Nanobody swaps against a putative quinol monooxygenase

A phenylalanine on a strand, facing the same way as nearby helical leucine and methionine side chains, marks this site on a putative quinol monooxygenase from Phaeobacter. Glutamates surround the nonpolar patch. All structures and binding outcomes here are computed, and none is measured.

Target sequence, possibly a single domain: MQEAIIVTIKPIRETREAIISMLKEMIRKTQDFPGCLTARFLDSQDRKELVIFQVWDSSEALEAYLTWRAERGDFMQINDYIEEEQVFRTYSVLV

Starting nanobody: QVQLVESGGGLVQPGRSLRLSCAASGYTNIIILIAWYRQAPGKQRELVASIFRSKYTKYADSVKGRFTISRDNGKNTVYLQMNSLKPEDTAVYYCNVILVNYWGQGTQVTVSS

Predicted structure:
Amino acid sequence: MQEAIIVTIKPIRETREAIISMLKEMIRKTQDFPGCLTARFLDSQDRKELVIFQVWDSSEALEAYLTWRAERGDFMQINDYIEEEQVFRTYSVLV
Amino acid sequence: QVQLVESGGGLVQPGRSLRLSCAASGYTNIIILIAWYRQAPGKQRELVASIFRSKYTKYADSVKGRFTISRDNGKNTVYLQMNSLKPEDTAVYYCNVILVNYWGQGTQVTVSS
């Protein structure tokens, strides 16, 4: 079953462009990770929220990707650039 | 300010069972990937079991068929059921919420005659 993940990030204003640059490069590489069907990086209209939206071919593929990112320290790397903890939510794809 | 508290460790004879618990509080996300690790004296910390989205489990080869990871629906509590314990299972057991790399203090499991 296809799985989606939505990650919501509130960037610190003074370093907003730095975290955007970092995440753009990470998400471009995500698009090539086994089982990734789509990966998008979105900005809110008021520029106060960044959203990562990904769809994966299976729960196994999504888990492998998240584990790989965590082992690299990638989630911890952005802590200095965000106002609060990232919000992660997962979904089963219905259509 | 996530707090992880492991419990349920103890001294047991070989062949007996223990059930470890990991209670998470202060976590605003739904826990989607959590694991049990163990570390024996003088050894590196090793993965024992993981659970993804309350459903998808993985186990180290050394514990397959003996250990079971699970969690309560709607609770931020994760369990490790350890059956047929062996002296080689002696270690401090830790839980880890992988996405945020938070660790508990650990709970000692000692399997000895």

Numbering is sequential along each chain and follows no antibody scheme. Each mutant is made from the template, the best nanobody so far, and compared with it.

Ile32→Val shortens a CDR1 side chain that grazes target Ile5, Leu66, Phe88 and Thr90. The predicted effect is negative, and the template stays. The model cannot place this mutant reliably, hinting that even light contact here helps seat the loop.

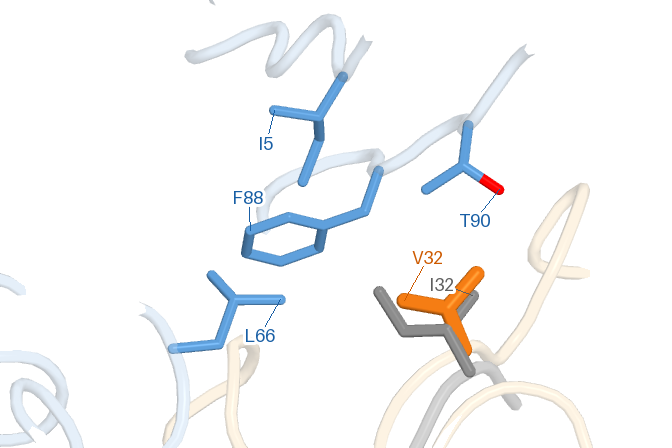
Ile32→Val near Ile5, Leu66, Phe88 and Thr90, with the old side chain gray, the new one orange and target residues blue. These views use one predicted model apiece and draw its polar contacts as dashes; a bond that most other predictions lack is treated as absent in the text.

Arg53→Leu + Tyr56→Phe alters CDR2, where the arginine pairs with target Glu3 and hydrogen-bonds to Thr90, and the tyrosine rests against Ser59. Predicted affinity is about unchanged, so neither is kept. Leucine still touches Thr90 and phenylalanine Ser59. The lost polar links may be dispensable, or offset by new CDR1 contacts with target Glu85 and Phe88.

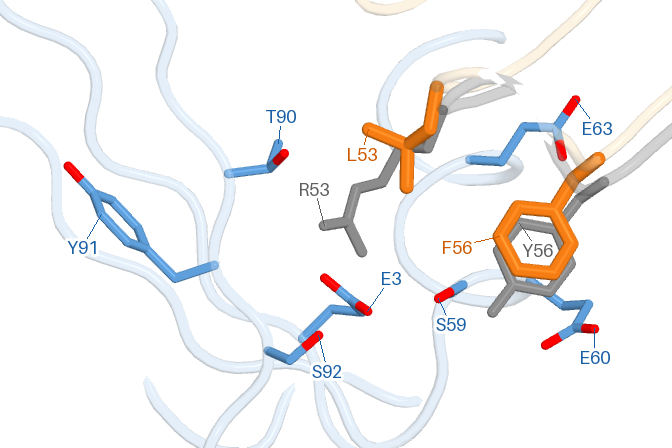
Arg53→Leu + Tyr56→Phe with target Glu3, Ser59 and Thr90.

Lys58→Trp + Tyr102→Lys replaces a CDR2 salt bridge to target Glu63 and a CDR3 hydrogen bond to Glu85. By the model, binding is about as likely as before, and the template stands. The nanobody shifts, laying tryptophan against target Thr67 and Glu71, while Lys102 finds no stable partner. The new contacts may compensate for the old.

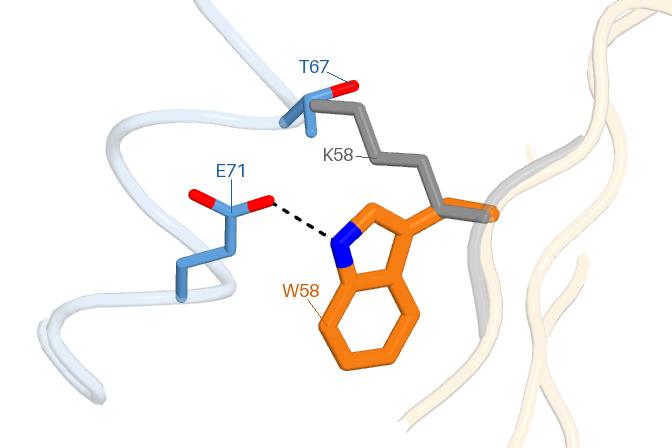
Lys58→Trp near target Thr67 and Glu71, with the old binder overlaid on the new pose.

Ile31→Leu + Ser54→Asn changes a CDR1 and a CDR2 residue, both lacking lasting target contact. The pair is predicted to improve binding and becomes the template. Leu31 remains unengaged, but Asn54 hydrogen-bonds to target Glu3 and Ser59, while binder Arg53 gives up its bonds to Glu3 and Thr90. The amide's longer reach is a plausible cause, though neither swap is tested alone.

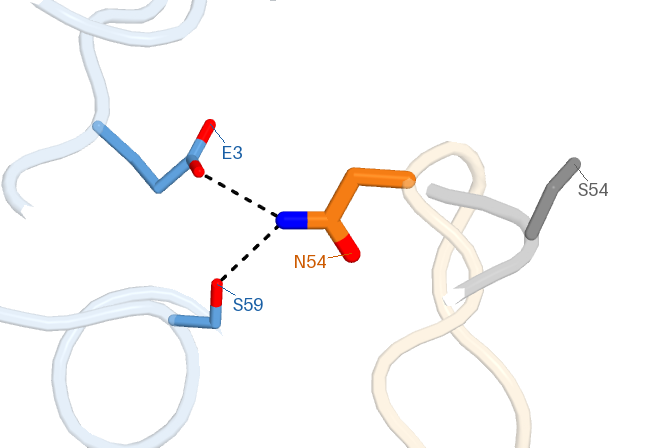
Ser54→Asn with target Glu3 and Ser59, the old binder overlaid on the new pose.

Asn29→Ser trims a CDR1 residue that touches target Val87 and Phe88 and hydrogen-bonds to the Phe88 backbone. Predicted affinity increases, and the swap is carried forward. Serine keeps that bond and adds another to the Gln86 backbone, while binder Arg53 also reaches the Phe88 backbone. A small hydroxyl side chain seems to fit this strand edge well.

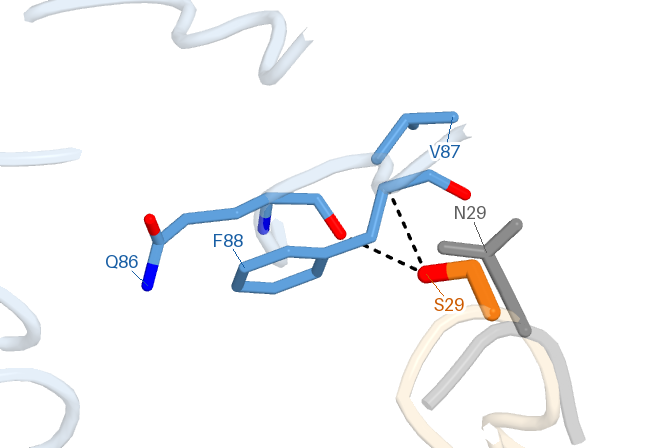
Asn29→Ser beside target Gln86, Val87 and Phe88.

Leu99→Val shortens the CDR3 residue lying against target Leu66, Phe75 and Phe88. The model finds this mutant far less likely to bind, and it is dropped. Valine retains both phenylalanines but misses Leu66, and binder Ser29 loses its bond to the Phe88 backbone. Valine probably fills this nonpolar space less well.

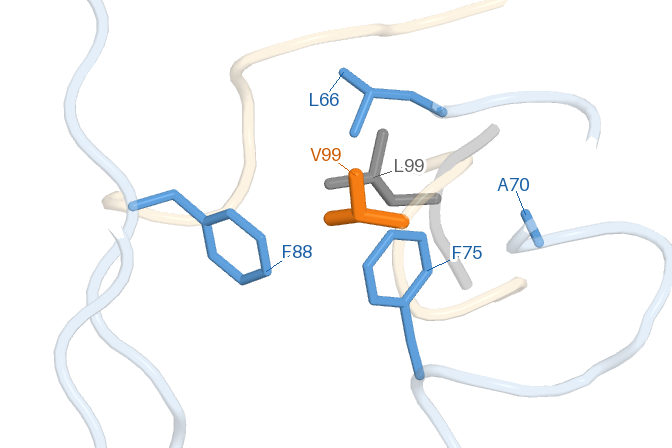
Leu99→Val among target Leu66, Phe75 and Phe88.

Ile32→Asn + Phe52→Tyr adds polarity at two sites: the isoleucine contacts target Phe88 and Thr90, and the CDR2 phenylalanine covers helix residues Leu62, Glu63 and Leu66. The predicted effect is strongly negative, leaving the template in place. No dependable pose emerges. Burying polar groups against nonpolar surface is costly, but either swap could be responsible.

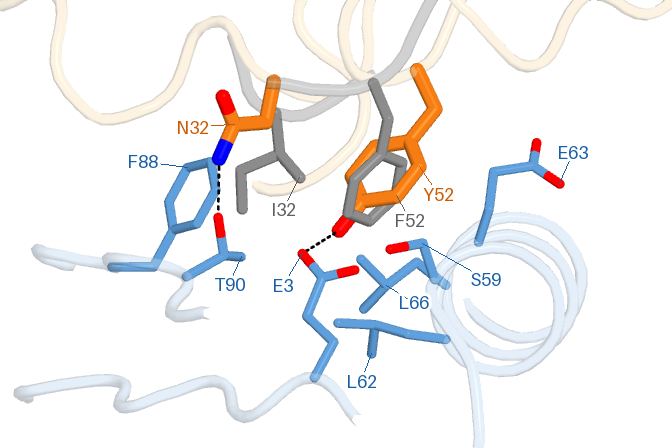
Ile32→Asn + Phe52→Tyr with target Leu62, Glu63, Leu66, Phe88 and Thr90.

Tyr27→His + Val100→Met involves a CDR1 ring that lies along target Glu85 and Gln86, bonding to the latter's backbone, and a CDR3 valine touching Met76. Predicted binding hardly moves, and both swaps are set aside. Histidine preserves the backbone bond and Glu85 contact, while methionine meets target Phe75 and Phe88. Both positions appear to allow some variety.

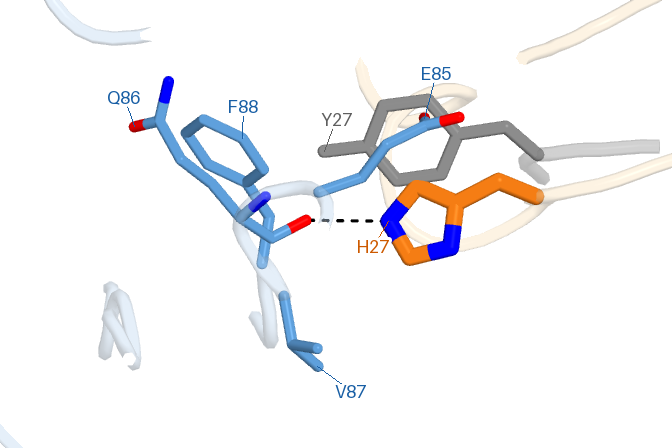
Tyr27→His beside target Glu85 and Gln86.

Ser50→Tyr + Arg53→Gly changes CDR2 residues that hydrogen-bond to target Glu63 and the Phe88 backbone, respectively. Predicted affinity decreases sharply, so the template is retained. Tyrosine still bonds to Glu63, but glycine holds nothing, and binder Gln1 and Tyr27 lose links to target Glu85 and Gln86. Added bulk or a floppier loop could each explain this.

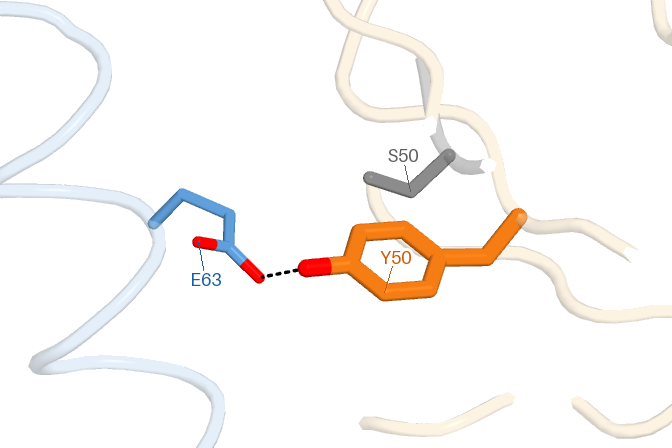
Ser50→Tyr next to target Glu63.

Ile32→Asp puts a charge where isoleucine meets target Phe88 and Thr90. This is predicted to impair binding severely and is discarded. The model settles on no trustworthy arrangement, probably because a carboxylate sheds its water with little reward on this largely nonpolar surface.

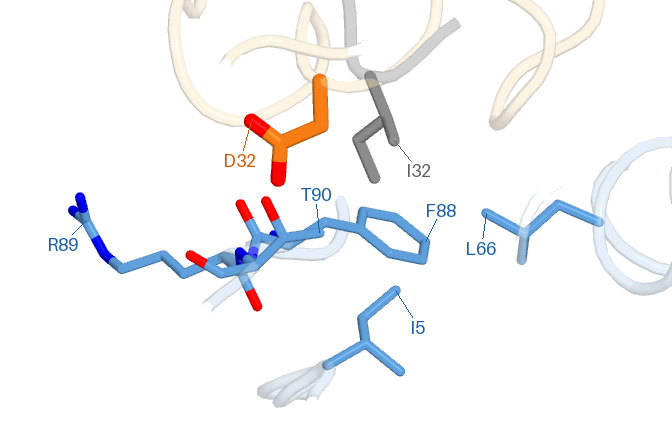
Ile32→Asp near target Ile5, Leu66, Phe88 and Thr90.

Phe52→Leu removes the ring covering target Leu62, Glu63 and Leu66. The mutant is far more likely to bind, by the model, and becomes the template. Leucine touches target Ser59 instead, and binder Leu33 takes up the Leu66 contact that Leu99 now loses. Less bulk may let the nanobody settle better against the helix, though the contacts alone do not explain so large a gain.

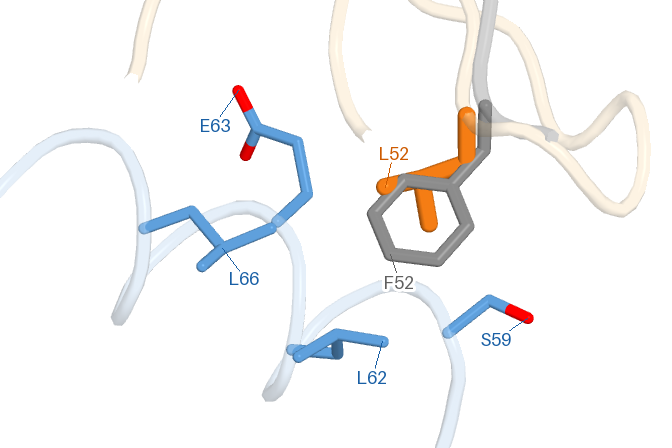
Phe52→Leu along target Ser59, Leu62, Glu63 and Leu66.

Ile32→Tyr enlarges the side chain now nestled among target Leu66, Phe88 and Thr90. Predicted affinity decreases steeply, and isoleucine stays. Tyrosine keeps those neighbors and adds Ile5, yet binder Ser29 loses its bond to the Phe88 backbone. The ring may be prying CDR1 away from the strand.

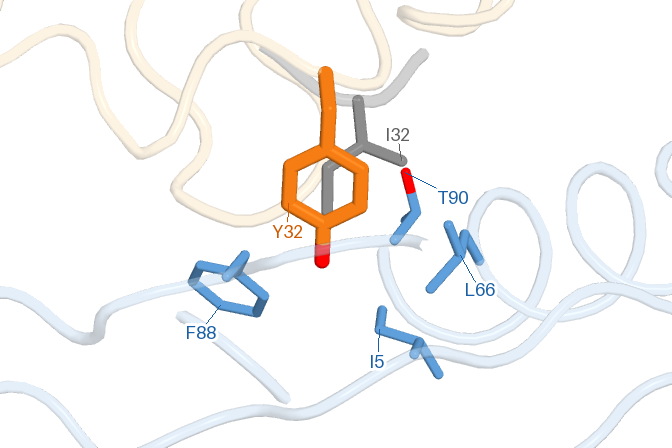
Ile32→Tyr among target Ile5, Leu66, Phe88 and Thr90.

Tyr27→Asn + Ile30→Ser shrinks two CDR1 residues, the first lying along target Glu85 and Gln86, the second against Phe75 and Phe88. The predicted effect is positive, and both join the template. Asparagine keeps the Gln86 backbone bond and adds a hydrogen bond to Glu85, while serine touches only Phe88. Binder Ile32 now reaches target Ile5, and Leu52 reaches Leu62. The slimmer loop may sit closer, but the credit cannot be divided.

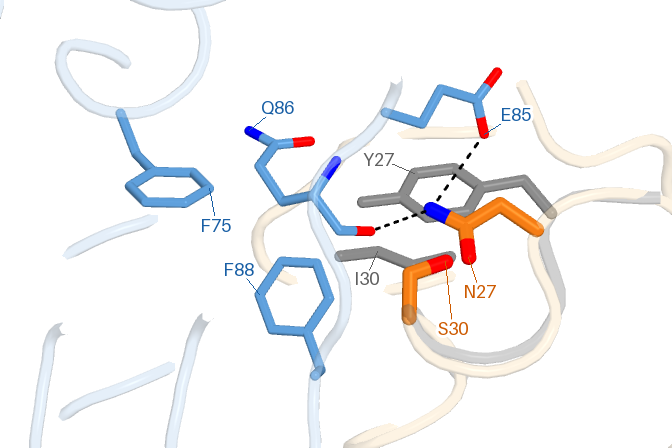
Tyr27→Asn + Ile30→Ser with target Phe75, Glu85, Gln86 and Phe88.

Leu33→Phe enlarges a CDR1 residue resting on target Glu63 and Leu66. By the model, binding becomes much less likely, and the swap is rejected. Phenylalanine has the same partners, so the contacts offer no explanation; the rigid ring may fit poorly against the helix.

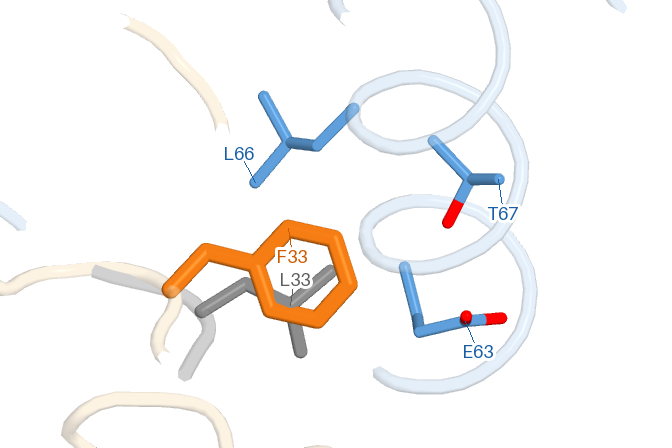
Leu33→Phe against target Glu63, Leu66 and Thr67.

Ile32→Leu + Asn54→Thr reshapes the residue touching target Ile5, Phe88 and Thr90 and the one hydrogen-bonded to Glu3 and Ser59. The pair is predicted to impair binding and is not kept. Leucine trades its strand contacts for target Leu66, while threonine keeps the Ser59 bond but merely touches Glu3. Either loss could matter.

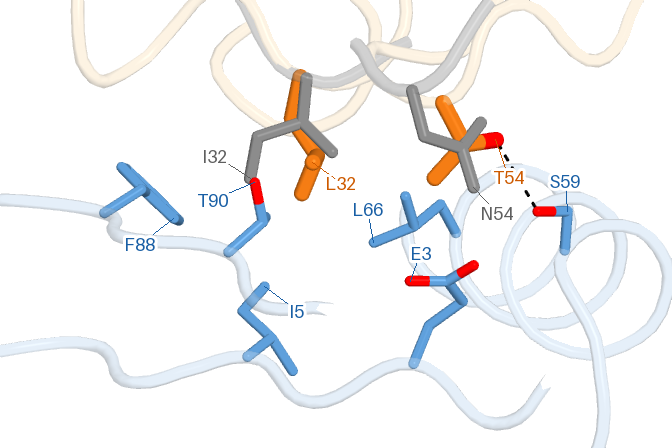
Ile32→Leu + Asn54→Thr with target Glu3, Ile5, Ser59, Leu66, Phe88 and Thr90.

Lys58→Leu removes the charge paired with target Glu63. The predicted effect is heavily negative, and lysine remains. The nanobody adopts a different pose, with leucine against target Ala70 and Glu71. The salt bridge probably helps orient the binder, although the earlier tryptophan double mutant suggests that other contacts can sometimes substitute.

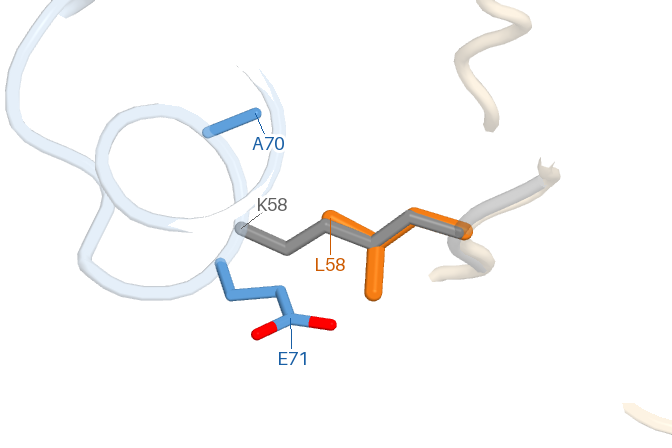
Lys58→Leu near target Ala70 and Glu71, with the old binder overlaid on the new pose.

The best design combines Tyr27→Asn + Asn29→Ser + Ile30→Ser + Ile31→Leu + Phe52→Leu + Ser54→Asn. It is predicted to bind far better than the starting nanobody, and its interface is modelled with confidence.

Final nanobody: QVQLVESGGGLVQPGRSLRLSCAASGNTSSLILIAWYRQAPGKQRELVASILRNKYTKYADSVKGRFTISRDNGKNTVYLQMNSLKPEDTAVYYCNVILVNYWGQGTQVTVSS

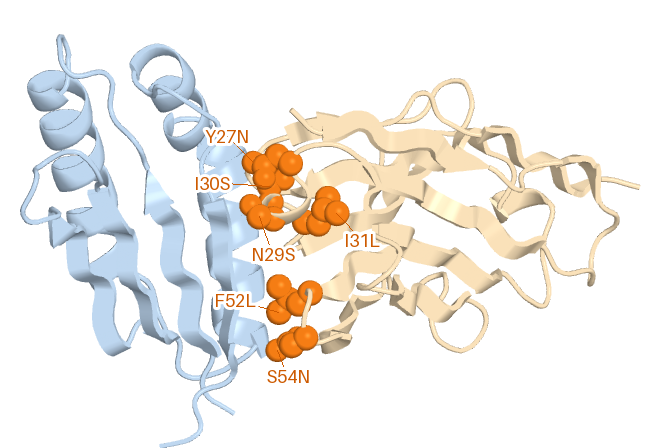
The final complex, with the target pale blue, the binder pale orange and side chains that differ from the start as orange spheres.

The predictions favor closely fitted aliphatic side chains around target Phe88 and Leu66. Binder position 32 prefers isoleucine, with every mutant that replaces it faring worse. Leucine is favored over phenylalanine at binder positions 33 and 52, against the helix, and over valine at 99, against target Phe75 and Phe88.

At the rim, the predictions favor small polar groups: binder Asn27 and Ser29 bonding to the target's Glu85 to Phe88 stretch, and Asn54 bridging target Glu3 and Ser59. Binder Lys58 supplies a positive partner for target Glu63. The changes to avoid are charge or altered size at binder position 32, aromatic bulk at 33 and 52, shortening at 99, and removing the Lys58 salt bridge without compensation.